Researcher: A tyrosine on one of the target's helices marks the site under discussion. The target is a YlxR family protein from Atribacterota, and the binder is a nanobody, numbered sequentially rather than by an antibody scheme.

Target sequence: MARKIPIRTCIGCRERKEKKALIRLVKGEEGIEIDPTGKKAGRGFYLCPRRECIDKLNLKNLSHALRAEVREEELKKLKEVLGSYVESQEKEVNNV

Starting nanobody: QVQLVESGGGLVQAGGSLRLSCAASGFTASNLEMAWFRRAPGKEREFVAYIIGPGGYTVYTDSVKGRFTISRDHAKNTVSLQMNSLRPEDTAVYYCAKFGHVRDELRQYWGQGTRVTVSA

In silico complex, binder last:
């Protein structure tokens, strides 16, 4: 029997991609957290590791995905963290 | 080739402290985005702590919050886990891990592990 490949939708671009190609984020007690294991409990969402998808995050789509209020400070912090993450991965690929 | 080498494990009495260290090599990124995991006897590997971004954004599993602190030294290319108020249930092999998305694919690199034993 063929294995089912997990597919998730990026909240930013709305495209379907393999789960492992996406960053999972989850609402924790202290705000939205990156979930590197995929095993953290709670409602989560998925995002492409790309600047254009980070830029599409807003209070409306985050609140809808999490079924919870998201404050502007949380959004700003999240975009900053995600931006740095994507930028550092590109530098690692370039081996400079 | 990414290489991760853990150190600092050992035997300690409950209530004591240990500092684990992870030396990373084989990549040139200025940003050490790393995690610690642990595997207790008879259990699956579980997430302990993660650090990312230039501001040092951290995430901890609930059972270690307030006791463990992840940090990094960019100049030495190392990530550390300060473990305070240790309990017997913290006994495990601790692994350093590097995560990242390269060309839209999650890559994972693991060290060999360092053993921590906390005696009552």
């Amino acid at each position: 029997m063929a294995r089912k490949i997990p597919i998730r939708t990026c909240i930013g671009c709305r495209e379907r991609k393999e789960k492992k190609a996406l960053i999972r984020l989850v609402k924790g007690e202290e705000g939205i957290e990156i979930d590197p294991t995929g095993k953290k409990a709670g409602r989560g969402f998925y995002l492409c590791p790309r600047r254009e998808c980070i830029d599409k995050l807003n209070l409306k789509n985050l609140s809808h995905a999490l079924r919870a209020e998201v404050r502007e400070e949380e959004l700003k912090k999240l975009k900053e963290v995600l931006g740095s993450y994507v930028e550092s991965q590109e530098k690692e690929v370039n081996n400079v | 080739q990414v290489q991760l080498v853990e150190s600092g494990g050992g035997l300690v009495q409950a209530g004591g402290s240990l500092r684990l260290s992870c030396a990373a090599s084989g990549f040139t990124a200025s940003n050490l985005e790393m995690a610690w995991f642990r595997r207790a006897p008879g259990k699956e590997r579980e997430f302990v702590a993660y650090i990312i971004g230039p501001g040092g954004y951290t995430v901890y599993t609930d059972s270690v919050k307030g006791r463990f602190t992840i940090s990094r030294d960019h100049a030495k290319n190392t990530v550390s886990l300060q473990m305070n108020s240790l309990r017997p249930e913290d006994t495990a092999v601790y692994y350093c891990a590097k995560f990242g998305h390269v060309r839209d694919e999650l890559r994972q690199y693991w060290g060999q592990g360092t053993r921590v034993t906390v005696s009552a």

Modeller: All structures and binding effects here are predictions, not experimental findings. The starting nanobody, our current lead, has no reliable placement on the target, so its contacts are unknown.

Researcher: What happens on changing the binder's tyrosine 50 to methionine, in CDR2?

Modeller: The mutant is disfavored by the calculation. A flexible thioether replaces an aromatic ring, but without a dependable pose I cannot say why that matters.

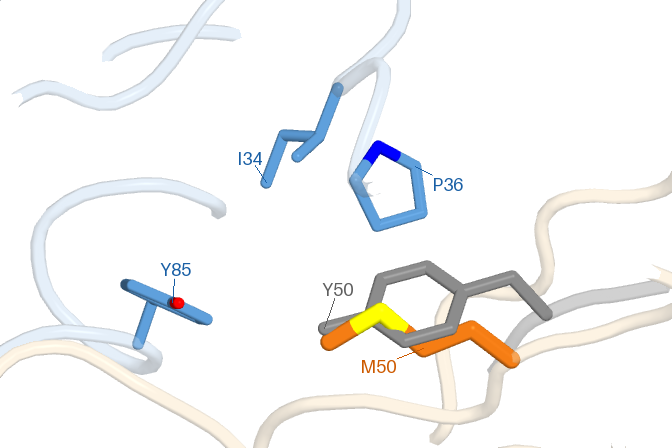
Tyrosine 50 to methionine, with the old side chain gray, the new one orange, and target Ile34, Pro36 and Tyr85 blue. Here and below, any dashes link polar atoms that lie close in one sampled model; a bond that most other predictions lack is treated as absent in the text.

Researcher: And lysine 98 to histidine, in CDR3?

Modeller: That is predicted to be deleterious. Histidine is shorter and mostly uncharged, though neither version docks clearly enough to reveal a lost partner.

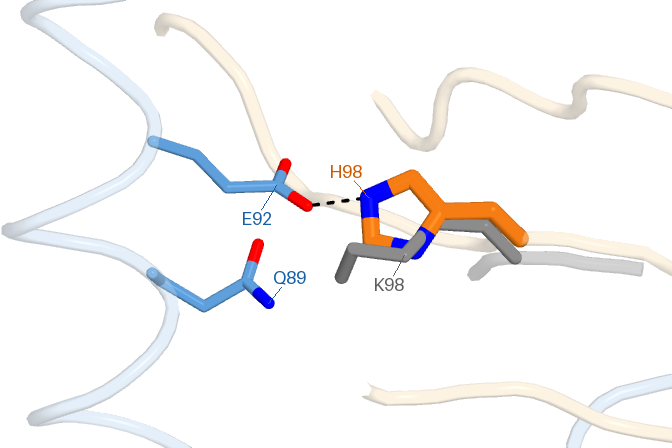
Lysine 98 to histidine, with target Gln89 and Glu92.

Researcher: What about histidine 101 to tyrosine, in the same loop?

Modeller: It is expected to be a weaker binder than the current lead. With the larger ring, the placement remains uncertain.

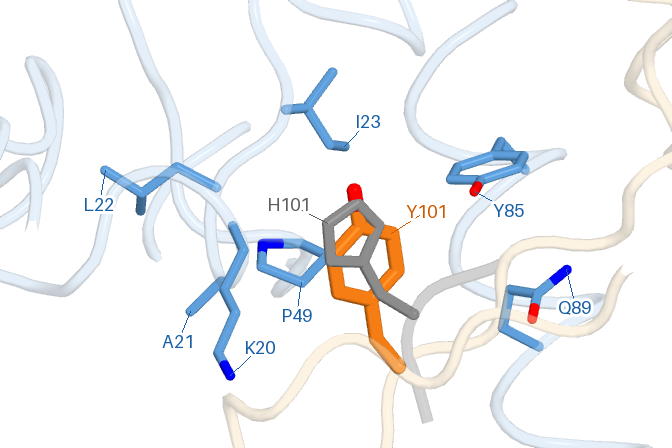
Histidine 101 to tyrosine, with target Lys20, Leu22 and Tyr85.

Researcher: Back in CDR2, how does tyrosine 50 to aspartate fare?

Modeller: The calculation disfavors it. A short acid offers less packing surface, but there are no trustworthy contacts to test that explanation.

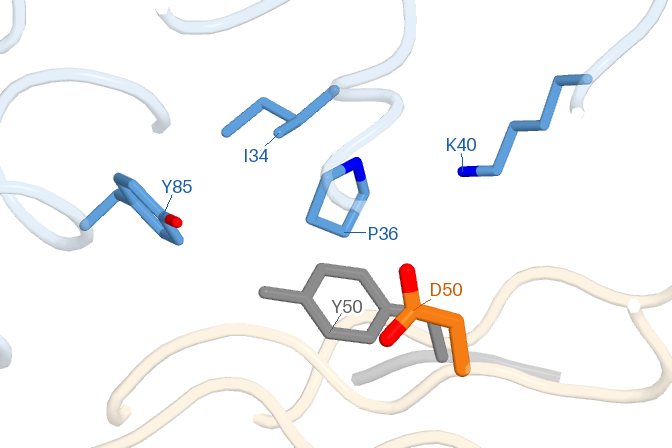
Tyrosine 50 to aspartate, with target Ile34, Pro36 and Lys40.

Researcher: And histidine 101 to phenylalanine?

Modeller: This mutation is predicted to be deleterious. It keeps a ring and removes the hydrogen-bonding nitrogens, with the pose still unresolved.

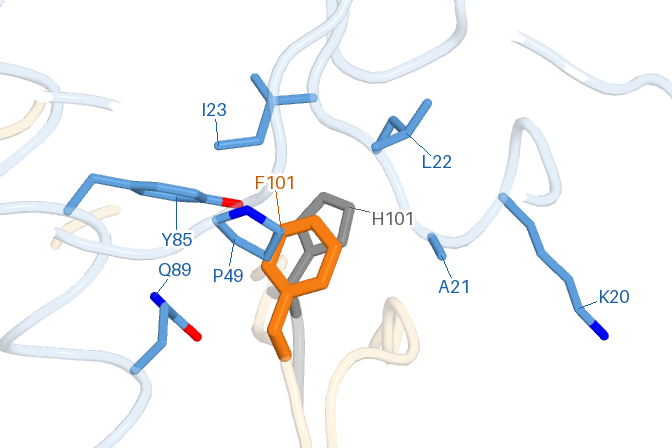
Histidine 101 to phenylalanine, with target Ile23, Pro49 and Tyr85.

Researcher: What does tyrosine 50 to glutamate do?

Modeller: We expect a weaker binder, again without a settled pose. Methionine and both acids fall short of tyrosine, which suggests that its ring or hydroxyl is useful.

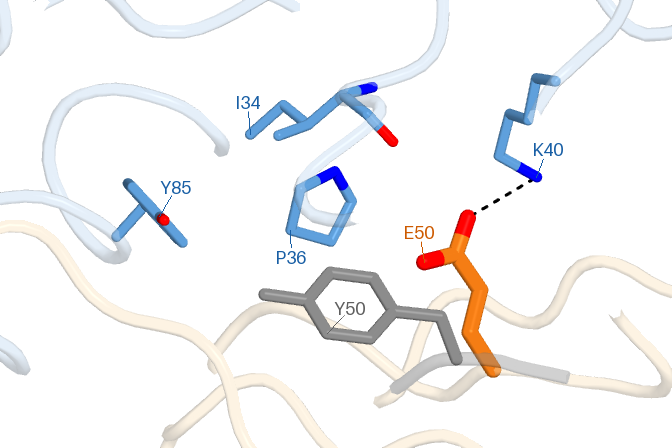
Tyrosine 50 to glutamate, with target Ile34, Pro36 and Lys40.

Researcher: How about aspartate 104 to valine, in CDR3?

Modeller: It is disfavored, so the starting sequence remains the current lead. A charge gives way to a branched hydrocarbon, and the uncertain structures offer no explanation.

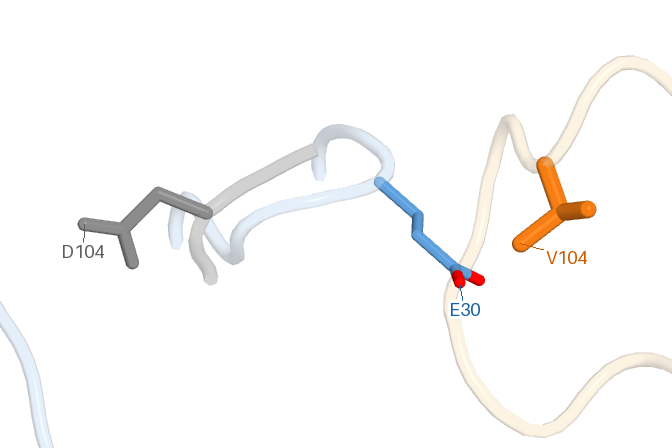
Aspartate 104 to valine, with target Glu30 and the old binder laid onto the new pose.

Researcher: And the binder's glutamate 33 to asparagine, in CDR1?

Modeller: The calculation strongly favors it, and it becomes the current lead. There is now a credible pose, in which Asn33 rests against target Tyr85 and hydrogen-bonds to target Ser88. A short, neutral amide probably suits this spot because it avoids burying a charge beside an aromatic ring.

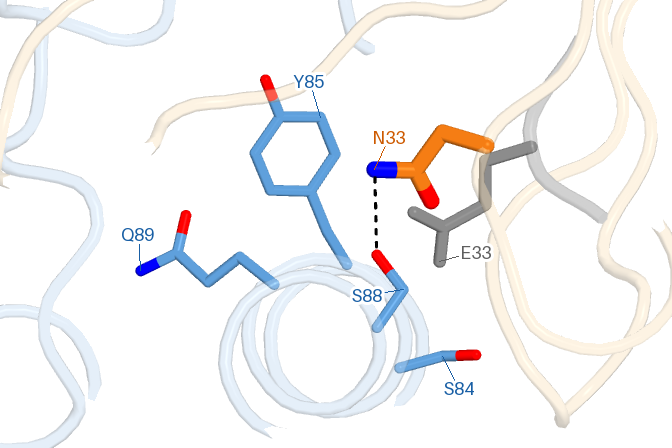
Glutamate 33 to asparagine, with target Tyr85 and Ser88.

Researcher: On that background, what about isoleucine 52 to leucine? This CDR2 residue lies against target Ser84 and Tyr85, and its backbone hydrogen-bonds to that serine.

Modeller: The mutant is expected to be a weaker binder. Leucine retains the backbone bond and the Tyr85 contact but stops packing against Ser84. Binder Asn33 and Pro54 also lose their contacts with target Ser88, and binder Asn31 leaves target Lys91. Moving the side chain's branch seems to disturb the fit along the helix.

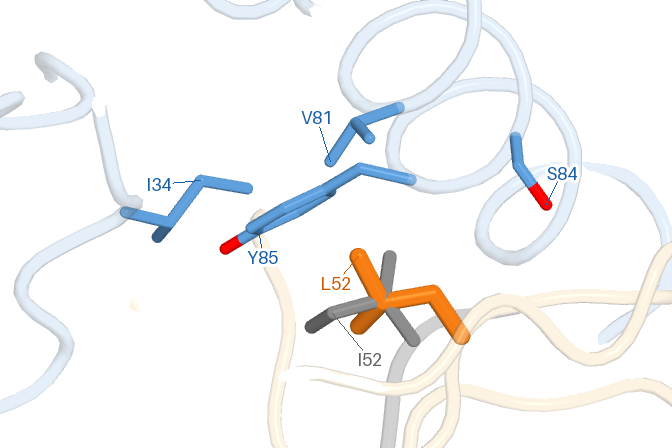
Isoleucine 52 to leucine, with target Ile34, Ser84 and Tyr85.

Researcher: In CDR1, Leu32 sits against target Ser88. What comes of leucine 32 to threonine?

Modeller: It is predicted to be beneficial and joins Asn33 in the current lead. Threonine only grazes Ser88, so the contacts do not explain the gain. A smaller, polar residue may simply suit the loop.

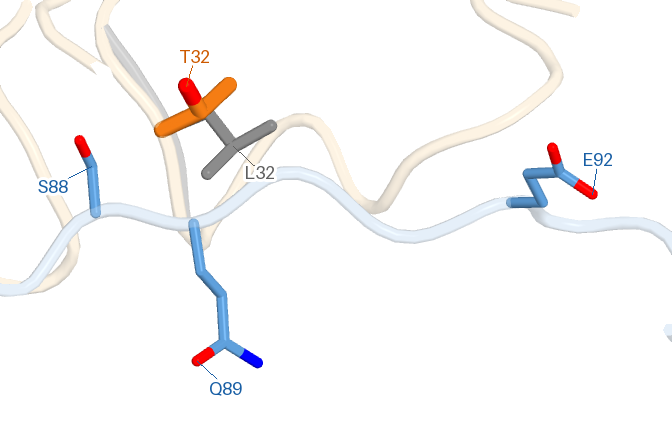
Leucine 32 to threonine, with target Ser88, Gln89 and Glu92.

Researcher: And phenylalanine 99 to valine? That CDR3 ring meets target Pro36 and Tyr85.

Modeller: We expect a much weaker binder, and the nanobody can no longer be placed reliably. Valine is probably too short to bridge the target's loop proline and helical tyrosine.

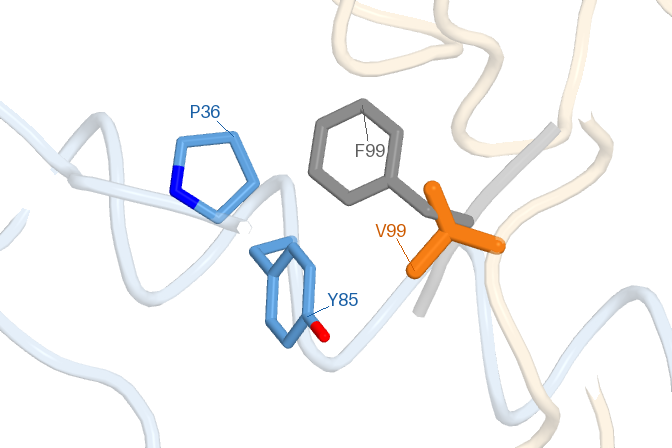
Phenylalanine 99 to valine, with target Pro36 and Tyr85.

Researcher: What about phenylalanine 99 to leucine, at the same contact?

Modeller: That is strongly disfavored, and the pose again becomes uncertain. Leucine is hydrophobic and larger than valine, so the position appears to need the reach or flat face of the ring.

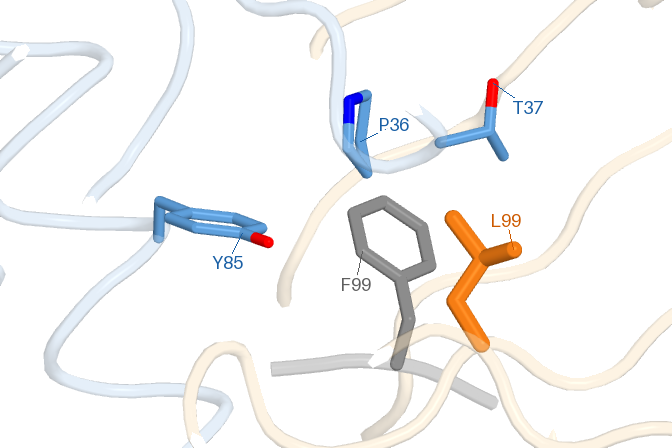
Phenylalanine 99 to leucine, with target Pro36, Thr37 and Tyr85.

Researcher: How does proline 54 to asparagine fare, where CDR2 touches target Glu87?

Modeller: It is predicted to be deleterious. Asparagine finds no lasting partner, and the backbones of binder Ile52 and Gly55 lose their hydrogen bonds to target Ser84. New bonds form from binder Asn33 to the target's Tyr85 backbone and from the binder's His101 backbone to target Gln89, apparently without compensating. Proline's rigidity may hold CDR2 in shape.

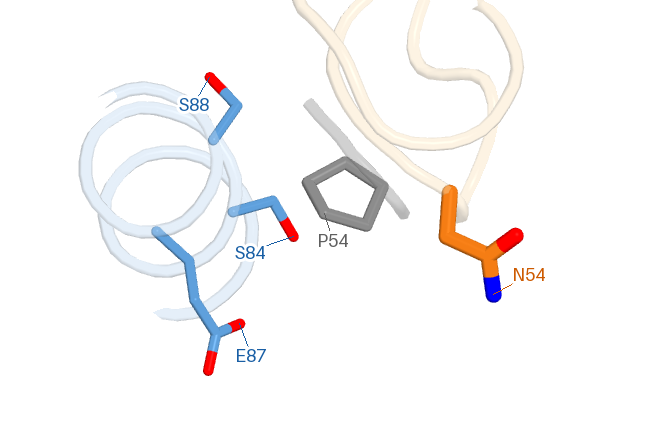
Proline 54 to asparagine, with target Ser84, Glu87 and Ser88.

Researcher: In CDR3, Gln108 hydrogen-bonds to the backbone of target Pro36. What about glutamine 108 to phenylalanine?

Modeller: This mutant is expected to be a stronger binder and becomes the current lead. The ring lies against target Pro36 and Thr37, while binder Glu105 gains contact with target Lys20. Covering the nonpolar parts of the proline and threonine plausibly outweighs the lost hydrogen bond.

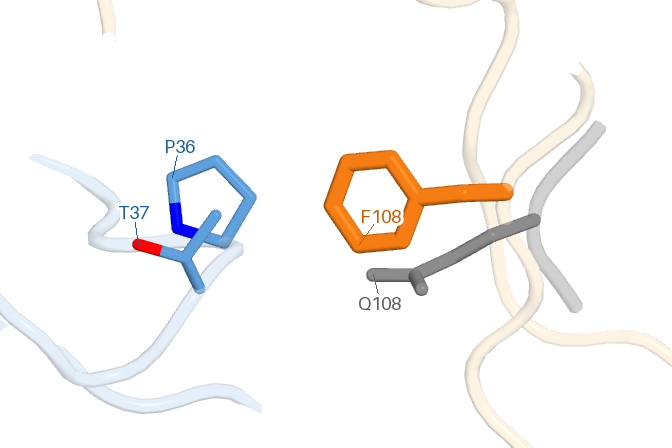
Glutamine 108 to phenylalanine, with target Pro36 and Thr37.

Researcher: And asparagine 31 to histidine, where CDR1 leans on target Lys91?

Modeller: The mutation is predicted to be about neutral, so the current lead keeps asparagine. Histidine touches the same lysine, suggesting that either polar side chain can serve.

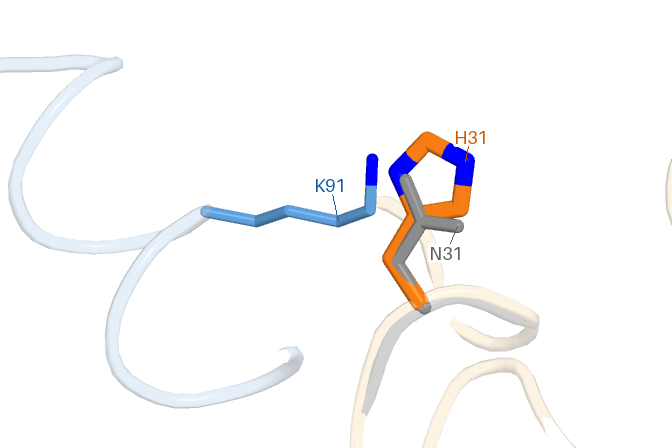
Asparagine 31 to histidine, with target Lys91.

Researcher: What does asparagine 31 to proline do at that contact?

Modeller: The calculation strongly disfavors it. Proline leaves Lys91 and only brushes target Glu92. Binder Thr32 gains hydrogen bonds to target Ser88 and Glu92, and binder His101 packs against target Leu22. However, Ile52 and Pro54 in CDR2 lose hold of target Ser84 and Glu87, respectively. Constraining the CDR1 backbone may unseat the neighboring loop.

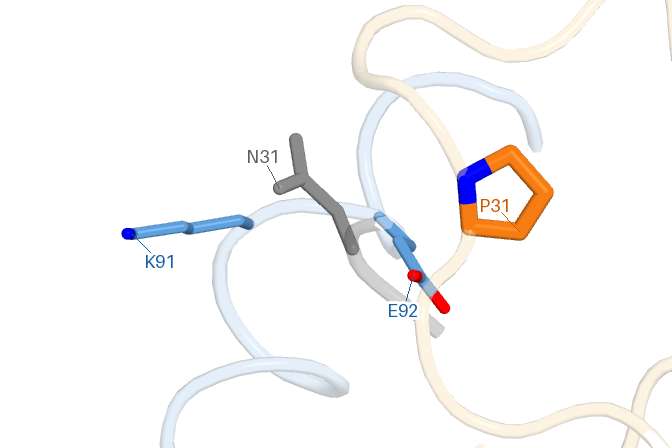
Asparagine 31 to proline, with target Lys91 and Glu92.

Researcher: In the current lead, Pro54 contacts target Glu87, Ser88 and Lys91. How about proline 54 to leucine?

Modeller: A weaker binder is expected. Leucine makes only glancing contact with target Ser84, and binder Ile52 loses its backbone bond there. Binder Asn31 and Phe108 part from target Lys91 and Thr37, although binder Asn33 and His101 gain contacts with the target's Tyr85 backbone and Leu22. Since polar and nonpolar replacements both fall short, proline's shape is probably what counts.

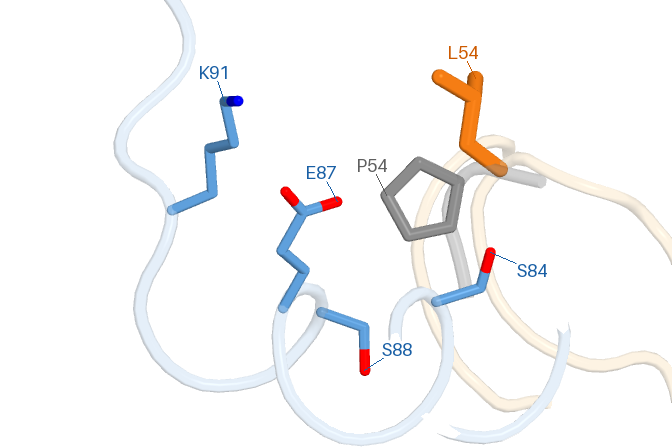
Proline 54 to leucine, with target Ser84, Glu87, Ser88 and Lys91.

Researcher: What about histidine 101 to tyrosine on this background? The histidine nestles among target Ala21, Ile23, Pro49 and Tyr85, hydrogen-bonding to that tyrosine and to the target backbone at Lys20 and Leu22.

Modeller: It is predicted to be deleterious here too. Tyrosine extends the packing to target Leu22 and Gln89 and bonds to the Leu22 and Ile23 backbones, but gives up the Lys20 and Tyr85 bonds. Binder Leu106 reaches target Pro36, while binder Pro54 and Phe108 lose some packing. Phenylalanine was also disfavored on the starting sequence, so a compact ring with polar nitrogens seems the better fit.

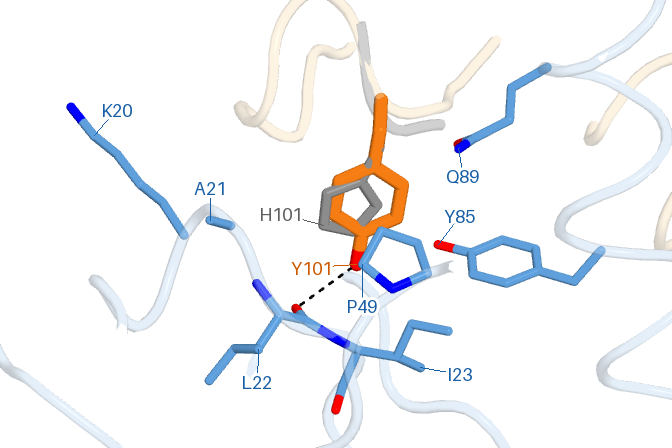
Histidine 101 to tyrosine, with target Lys20, Leu22, Ile23 and Tyr85.

Researcher: And asparagine 31 to isoleucine, beside target Lys91?

Modeller: That mutant is expected to be a much weaker binder. Isoleucine has no consistent contact, and the nanobody shifts. Binder Ile52 leaves target Ser84, and the salt bridge from binder Glu44 to target Lys39 breaks. Binder Tyr57 and Val59 now meet target Ile34 and Lys40, but binder Lys65 also approaches that like-charged lysine. Position 31 may tolerate polar residues better than ones that are nonpolar and restrict the backbone.

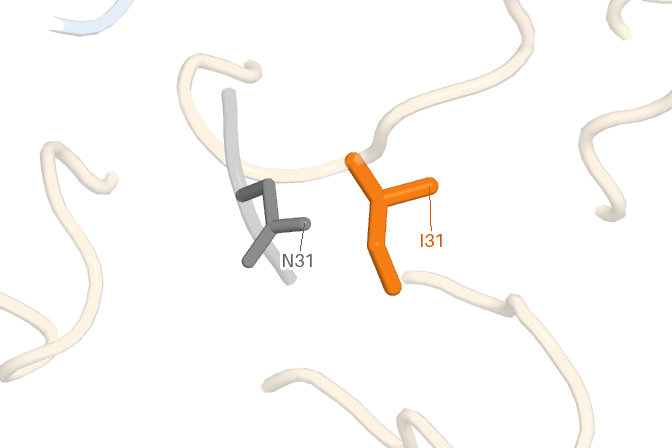
Asparagine 31 to isoleucine, with the old binder laid onto the new pose.

Researcher: Which design comes out best overall?

Modeller: The one combining glutamate 33 to asparagine, leucine 32 to threonine and glutamine 108 to phenylalanine. The calculation strongly favors it over the start and models its interface with confidence.

Final nanobody: QVQLVESGGGLVQAGGSLRLSCAASGFTASNTNMAWFRRAPGKEREFVAYIIGPGGYTVYTDSVKGRFTISRDHAKNTVSLQMNSLRPEDTAVYYCAKFGHVRDELRFYWGQGTRVTVSA

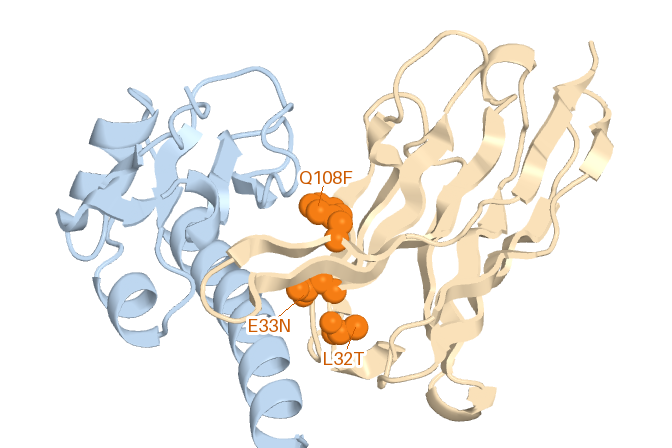
The final complex, with the target pale blue, the binder pale orange and the mutated side chains as orange spheres.

Researcher: So what does this target want from a binder?

Modeller: The predictions favor surrounding target Tyr85 with a neutral amide at binder position 33, isoleucine at 52, an aromatic ring at 99 and a hydrogen-bonding histidine at 101. They also favor aromatic cover for target Pro36, supplied by binder Tyr50, Phe99 and Phe108. Along the target helix, they prefer proline at binder position 54, threonine over leucine at 32, and asparagine or histidine at 31. Binder Lys98 and Glu44 add modelled salt bridges to target Glu92 and Lys39.

In the binder, the calculations argue against glutamate at 33, acids or methionine at 50, smaller aliphatic residues at 99, larger rings at 101, and proline or isoleucine at 31. Several disfavored mutants gain new contacts while loosening CDR2 from target Ser84, so the predictions favor keeping those backbone hydrogen bonds intact.